A minibinder against 3-hydroxyacyl-[acyl-carrier-protein] dehydratase

Let us begin with a phenylalanine. It sat on a strand of our target, the 3-hydroxyacyl-[acyl-carrier-protein] dehydratase of Myroides guanonis, and gathered the side chains of a binder helix around it. Every structure I describe was modelled, and every verdict on binding is a prediction drawn from those models, with nothing measured.

Here is the target: MLKEFYSVEQFEKEGDSYSAVILLNENHSIFEGHFPQNPVMPGVCMMQIVKDIVENTFEKQLFMQQVSNVKFMSLINPFDSNSIRLDFTVNELDSTFKVKSSITHKGVTAFKMNSSYLEK

And here is the starting binder, 67 residues long: DEELTEEERIELQNVIIMVEALQEEPPVTEVKVGMSRRLTRIFKRRTGAKVSQSGDMATIQLPKSLQ

Here is the predicted structure of the unmutated complex.
């Protein structure tokens, strides 16, 4: 679903805090369907990007266990700027990854989520 | 439709799509999402979902997808 949807341009780690600069493919067919003449980043795509990046960071395959504090705080039009910043913290205990994440677009927080994942 | 702003319509659709996607994730049984009381009422009416509300946070129950 997210094939060729985004790329990671920068990735930084400091302790349990991580940040990534992500470039969206504004010409992706998802934005044609969501929504015609009004492209908006889907919330599920933001959730999938977080999961993808956590999986890559820890080199694990994960499945989502819990989702809380989901906030869609502003709309992201990728044609305004195709760049988003993901910030997340991870608390790893045993096979559980507890993540607090936020996505900013043009300096405005657009998405927040608390999620936990289990190692497959 | 209920006189929703464009932003409210998109927010509602984001929540609906998220709920549908999460129903295929077996361990997830509920999701807590920021949503106004008005938007929660519309969400409940359109989806039939079980929802409880505390302030601007709605807790949506996700029934198991296996039958």
């Amino acid at each position: 679903m997210l094939k060729e949807f985004y790329s990671v341009e920068q990735f930084e780690k400091e302790g349990d805090s991580y940040s990534a600069v992500i470039l969206l493919n504004e010409n992706h067919s998802i934005f044609e369907g969501h929504f015609p003449q009004n492209p908006v980043m889907p919330g599920v795509c933001m959730m999938q990007i977080v999961k993808d990046i956590v999986e890559n960071t820890f080199e694990k395959q994960l499945f989502m266990q819990q989702v809380s504090n989901v906030k869609f705080m502003s709309l992201i039009n990728p044609f305004d700027s195709n760049s988003i910043r993901l910030d997340f913290t991870v608390n790893e205990l045993d096979s559980t990854f507890k993540v607090k994440s936020s996505i900013t677009h043009k300096g405005v927080t657009a998405f927040k989520m608390n999620s936990s994942y289990l190692e497959k | 439709d209920e006189e929703l702003t464009e932003e409210e319509r998109i927010e509602l659709q984001n929540v609906i799509i998220m709920v549908e996607a999460l129903q295929e994730e077996p361990p997830v049984t509920e999701v807590k999402v920021g949503m106004s009381r008005r938007l929660t009422r519309i969400f409940k009416r359109r989806t039939g979902a079980k929802v409880s509300q505390s302030g601007d946070m709605a807790t949506i129950q996700l029934p198991k997808s296996l039958q």

That phenylalanine was the target's Phe72. The binder's first helix ran past it and on to the target's helical Val44 and Met47. A binder loop then crossed the target's Phe63 to Gln65, and the binder's first strand paired with the target's backbone around Val70. A script chose the substitutions, and each mutant was built on and compared with the best design so far, which I will call the working design.

We start with V33E, in the binder's first strand, where valine rested against the target's Val70. Binding was predicted to diminish sharply, and the mutant had no reliable placement on the target. Most likely a charged carboxylate was a poor partner for this nonpolar spot, where it would have had to give up water for little in return.

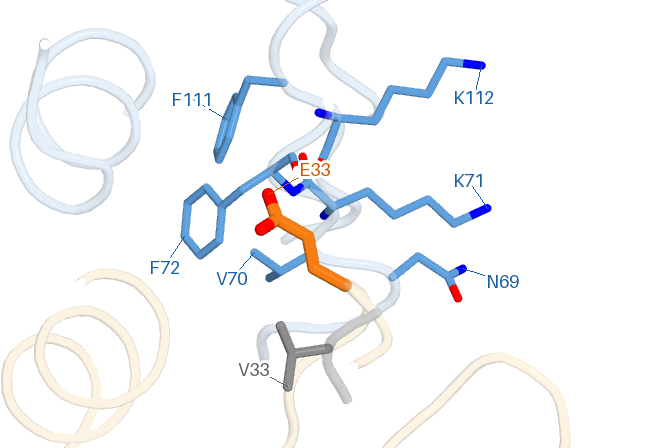
V33E laid onto the earlier design's pose, with the old side chain in gray, the new one in orange and target residues, including Val70 and Phe72, in blue. Dashes in these pictures mark polar contacts in a single prediction; only those that persist from model to model count as bonds in the text.

P27L changed a loop proline that leaned on the target's Phe63. This was predicted to boost binding, and the mutant became the working design. The leucine made only light contact, but it reached the target's Phe63, Met64, Gln65 and Leu118, while the binder's Glu25 settled against the target's Met64. A longer hydrophobic side chain, or a freer backbone, may have helped the loop fit this largely nonpolar patch.

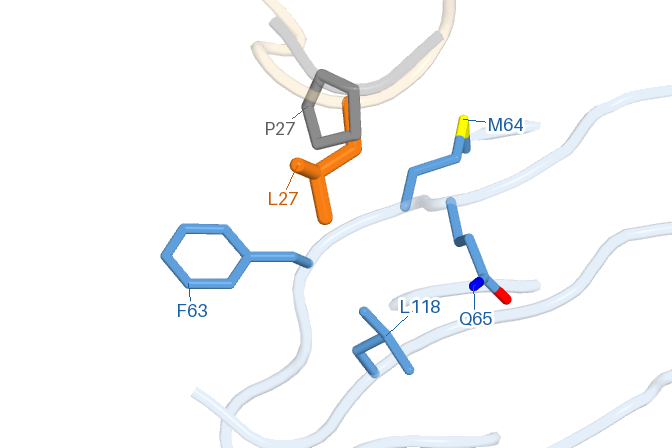
P27L beside the target's Phe63, Met64, Gln65 and Leu118.

L22N took us to the binder's first helix, where leucine met the target's Met47. The prediction was for greatly diminished binding, so Leu22 stayed. No trustworthy complex emerged. Asparagine is polar and a weaker helix former, and it probably could not replace the greasy contact with methionine.

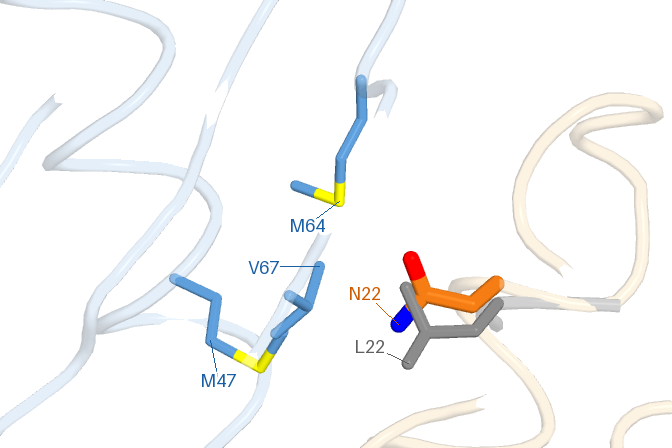
L22N laid onto the earlier design's pose, near the target's Met47, Met64 and Val67.

K32H altered a strand lysine that lay against the target's Ser68 and made backbone hydrogen bonds with its Val67, Asn69 and Val70. Predicted binding hardly moved, and the lysine remained. Histidine reproduced all of those contacts, which suggested that the pairing did not need lysine's full positive charge.

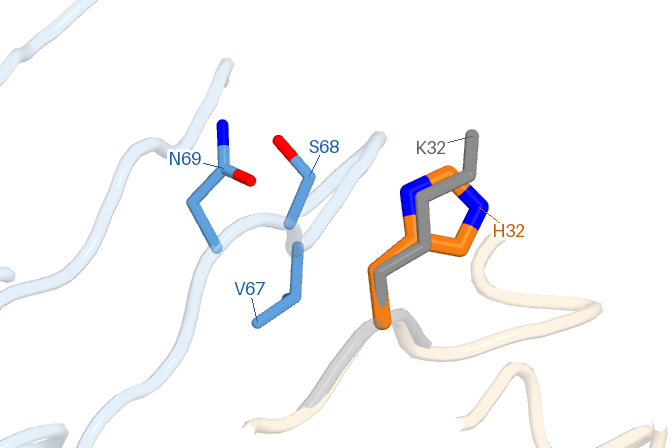
K32H alongside the target's Val67, Ser68 and Asn69.

Next came N14P/E30H. In the binder's helix, Asn14 touched the target's Phe72 and hydrogen-bonded to the backbone of its Gly43; in the binder's strand, Glu30 grazed the target's Val67. Together the substitutions were predicted to diminish binding severely, and neither was kept. His30 brushed the target's Gln66 and Val67. Pro14 still met Phe72 but lost the hydrogen bond, while the binder's Glu6 let go of the target's Asn38, and its Ile10 of the target's Phe35 and Val40. I suspect that proline distorted the helix, although the pair cannot tell us which substitution was responsible.

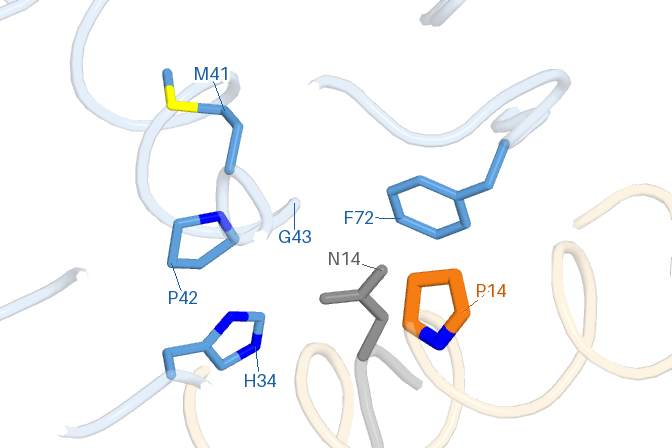
N14P with the target's Pro42, Gly43 and Phe72 among its neighbors.

E25P replaced a loop glutamate that rested on the target's Met64. Binding was predicted to stay much the same, and Glu25 was retained. Proline held the Met64 contact, though the binder's Lys32 lost its backbone hydrogen bond with the target's Val67. Apparently this loop position could accept a rigid ring, with no net benefit.

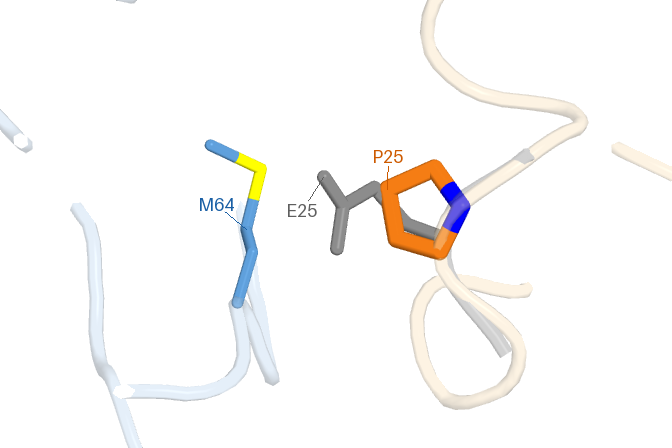
E25P next to the target's Met64.

E7D shortened an acidic side chain early in the binder's helix, one that by now only skimmed the target's Leu75. It made no appreciable difference to predicted binding and was set aside. Aspartate skimmed the same leucine, so there was presumably little to gain or lose.

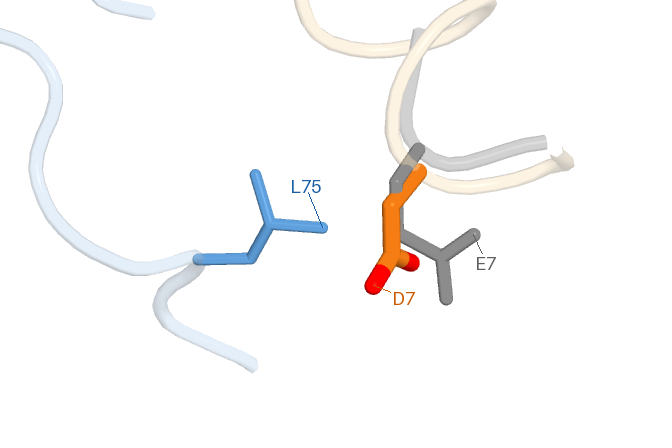
E7D near the target's Leu75.

V15P/E30P changed both a helical valine lying against the target's Phe72 and the strand glutamate that grazed its Val67. Here the model predicted heavily diminished binding, and the working design stood. The mutant could not be docked with any certainty. Proline lacks the backbone NH that helices and strands use for hydrogen bonding, so either substitution, or both, could have disturbed the binder's shape.

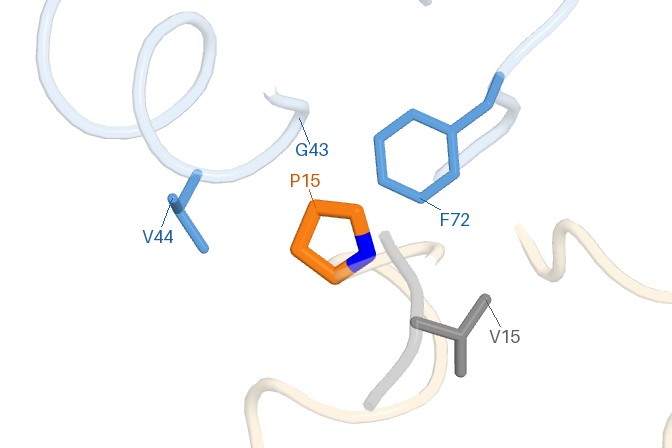
V15P laid onto the earlier design's pose, facing the target's Gly43, Val44 and Phe72.

In L22M/K32Y, the residues replaced were the leucine against the target's Met47 and the lysine on the paired strand beside its Ser68. This combination was predicted to diminish binding substantially and was dropped. Yet Met22 reached the target's Met64 as well as Met47, and Tyr32 preserved the backbone pairing and the Ser68 contact. The contacts did not explain the loss, and I cannot assign it to either substitution.

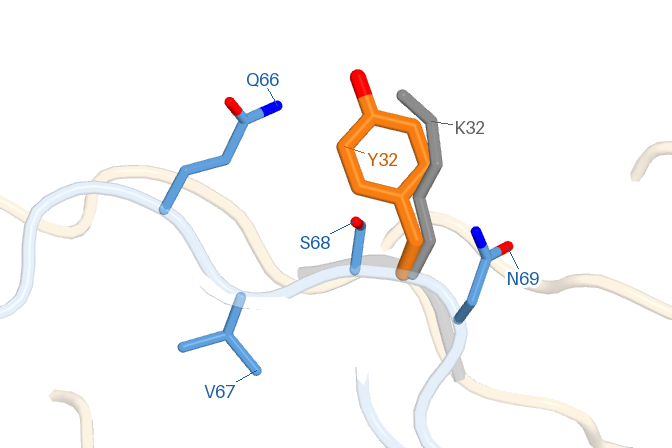
K32Y along the target's strand from Gln66 to Asn69.

A21Y put an aromatic side chain on the binder's helix, where alanine had only just reached the target's Val44. A boost in binding was predicted, and Tyr21 joined Leu27 in the working design. The tyrosine spread across the target's Val44, Met47, Gln48 and Met64 and hydrogen-bonded to Gln48. The binder's loop gained too: Glu25 formed a salt bridge with the target's Lys51 and a hydrogen bond to the backbone of its Met64, and Pro26 met the target's Phe63. Tyrosine plausibly suited this spot because it could cover the nonpolar surface that alanine left open while also offering a polar partner to glutamine.

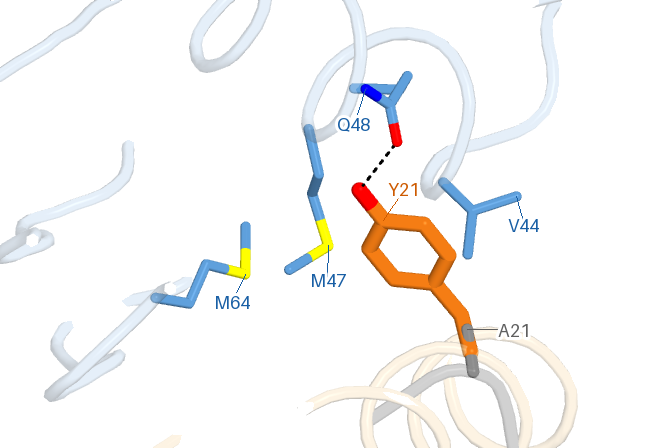
A21Y among the target's Val44, Met47, Gln48 and Met64.

V28W enlarged a loop valine that nestled against the target's Met64, Gln65 and Val67. Predicted binding was diminished by a wide margin, so the valine stayed. Tryptophan kept those neighbors and added the target's Gln66, but the binder's Tyr21 lost the target's Met47, and its Glu25 lost both the salt bridge and the hydrogen bond. The bulky ring seemed to win its own contact by displacing others nearby.

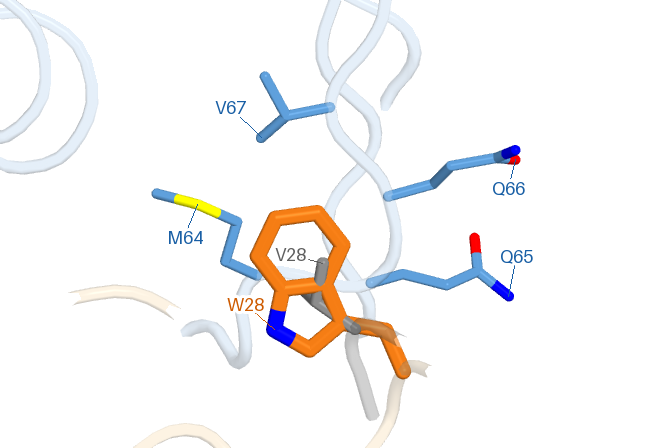
V28W beside the target's Met64, Gln65, Gln66 and Val67.

E30N removed the charge from the binder's Glu30, which had only a glancing contact with the target's Val67. The mutant was predicted to bind about as well as the working design and was not adopted. Asparagine was just as distant, suggesting that the charge here mattered little.

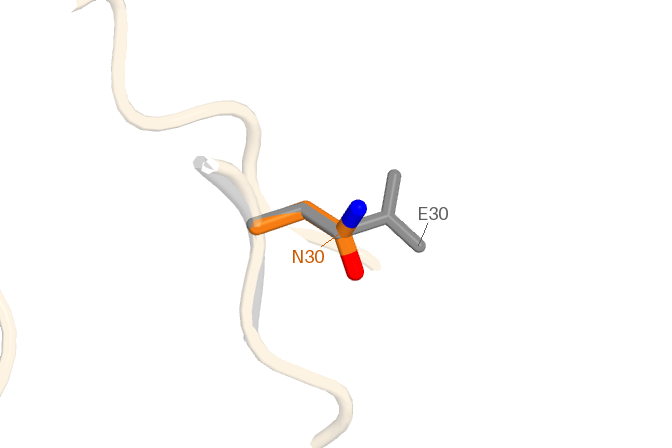
E30N, with no target residue close enough to be drawn.

K32L put leucine in place of the strand lysine, with its Ser68 contact and backbone bonds to the target. The substitution was predicted to diminish binding drastically and was discarded. The model found no convincing arrangement for the complex. Since histidine had been tolerated, lost charge alone was an unlikely cause; a branched, wholly nonpolar side chain may have sat badly beside the target's polar Ser68 and Asn69.

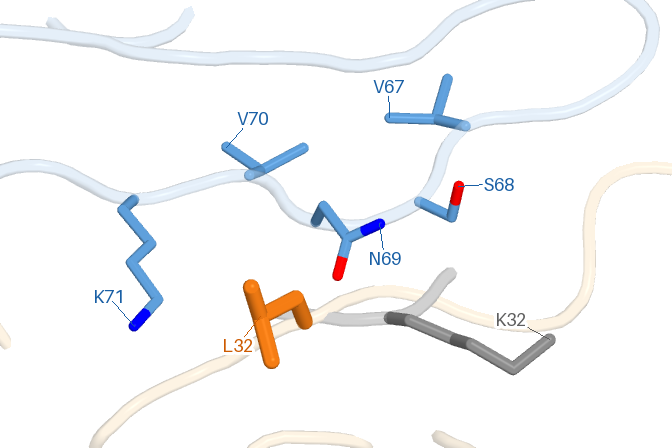
K32L laid onto the earlier design's pose, along the target's Val67 to Lys71.

N14L changed the helical asparagine that touched the target's Phe72 and bonded to its Gly43 backbone. Predicted binding came out roughly level, and Asn14 remained. Leucine kept the Phe72 contact without the hydrogen bond. The binder's Glu6, Ile10 and Tyr21 also lost touch with the target's Asn38, Phe35 and Met47, respectively. Perhaps a better hydrophobic match to the ring offset these losses. It also suggested that the missing hydrogen bond alone had not accounted for the N14P/E30H result.

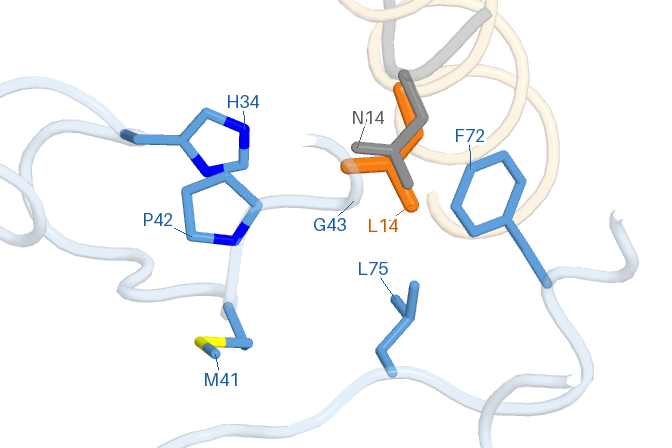
N14L near the target's Gly43, Phe72 and Leu75.

I17D/K32Q combined a change to the helical isoleucine lying on the target's Val44 with a change to the strand lysine beside its Ser68. The pair was predicted to boost binding, and both substitutions entered the working design. Asp17 made only faint contact with Val44. Gln32 kept the backbone pairing and the Ser68 contact and added a hydrogen bond to the backbone of the target's Asn69. That bond is an appealing explanation, since a neutral amide is well suited to meeting a peptide backbone, but neither substitution was tried alone and the credit belongs to the pair.

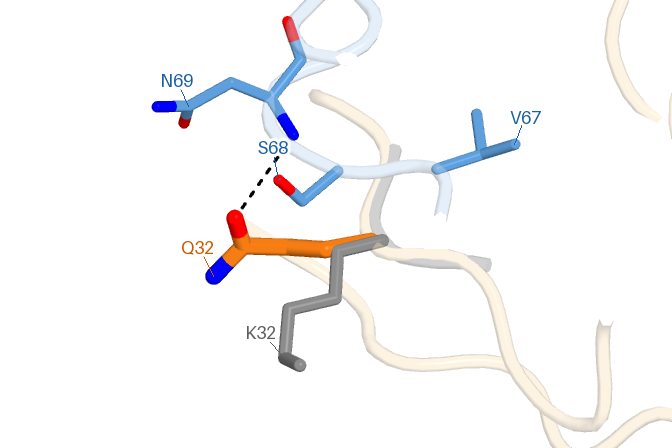
K32Q against the target's Val67, Ser68 and Asn69.

V28E brought a charge to the loop valine's place against the target's Met64, Gln65 and Val67. Diminished binding was predicted, and Val28 was kept. Glutamate lay against the target's Gln66 and Val67 and hydrogen-bonded to their backbone, while the binder's Tyr21 picked up contact with the target's Met64. However, the binder's Glu25 lost its salt bridge, its Leu27 left the target's Phe63, and its Gln32 lost the added hydrogen bond. As with tryptophan, a longer side chain appeared to unsettle a loop that fitted well around valine.

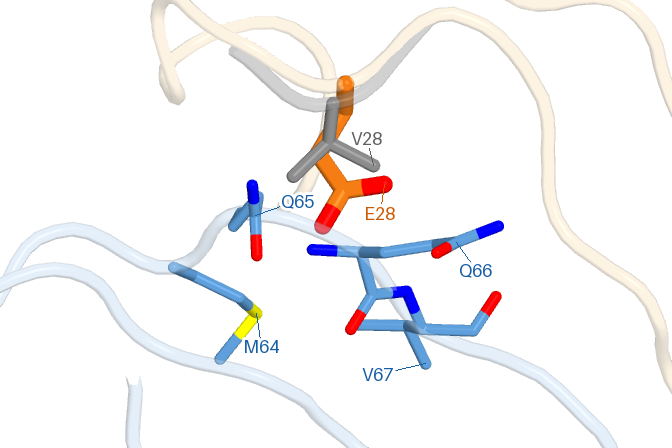
V28E by the target's strand from Met64 to Val67.

Q32E swapped amide for acid at the binder's Gln32, which touched the target's Ser68 and bonded to the backbone of its Val67, Asn69 and Val70. This was predicted to diminish binding, so glutamine stayed. Glutamate hydrogen-bonded to the target's Asn69 and lay against its Lys71, but the backbone pairing now involved the target's Val70 and Phe72. The strand seemed to have slipped along its partner, possibly because a carboxylate cannot donate a hydrogen bond as glutamine can.

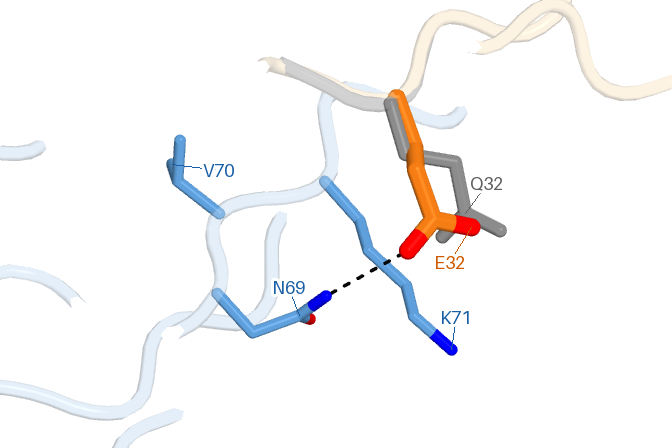
Q32E with the old binder laid onto the new pose, near the target's Asn69, Val70 and Lys71.

E30I placed a hydrophobic, strand-favoring residue where the binder's glutamate grazed the target's Val67. It left predicted binding essentially unchanged and was not carried forward. Isoleucine came no closer to a firm contact, so, like asparagine, it probably had too little of the target within reach to matter.

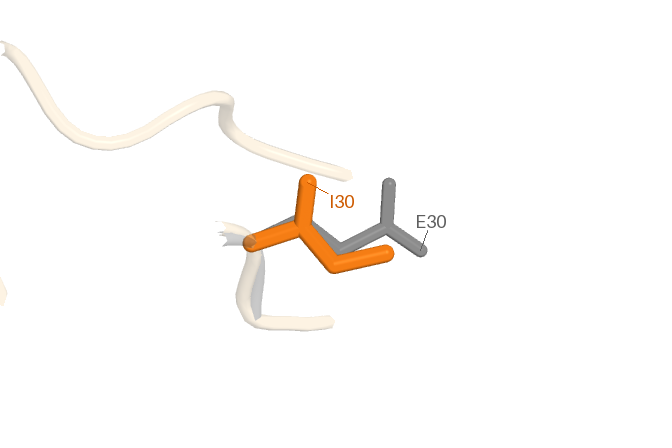
E30I, with no target residue near enough to appear.

The best design overall was therefore the one produced by I17D/K32Q, carrying I17D/A21Y/P27L/K32Q relative to the start. It was predicted to bind far better than the starting binder, with a confidently modelled interface.

Its sequence was: DEELTEEERIELQNVIDMVEYLQEEPLVTEVQVGMSRRLTRIFKRRTGAKVSQSGDMATIQLPKSLQ

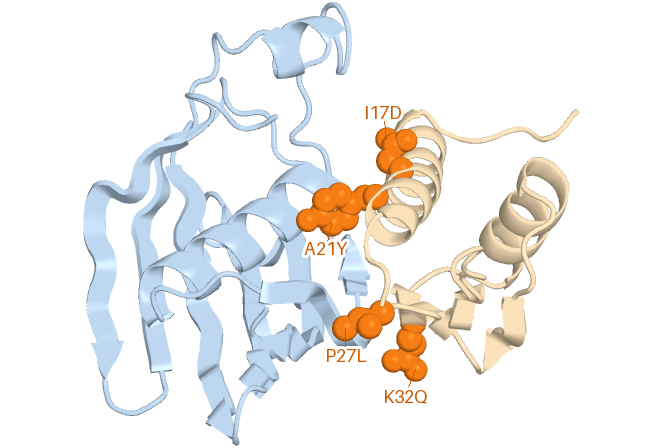
The whole final complex, with the target in pale blue, the binder in pale orange and the side chains that differ from the start as orange spheres.

So what did this target want? Along the binder's helix, the predictions favored a hydrophobic face with a hydrogen-bonding aromatic: Leu22 against the target's Met47, and Tyr21 across its Val44, Met47 and Gln48. The binder's Ile10, Val15 and Met18 completed that face, the latter two meeting the target's Phe72, though none was varied alone. In the binder's loop, the predictions favored leucine at 27, toward the target's Phe63 and Leu118, and a compact valine at 28, with Glu25 reaching the target's Lys51 once Tyr21 was present.

On the binder's strand, they favored intact backbone pairing, nonpolar Val33 against the target's Val70, and a polar, non-acidic side chain at 32, with glutamine faring best in company with Asp17. Binder positions 7, 14 and 30 tolerated the single substitutions tried. The predictions argued against asparagine at 22, a bulky or acidic residue at 28, leucine or glutamate at 32 and an acid at 33, and, on the evidence of double mutants only, against proline within the helix or strand.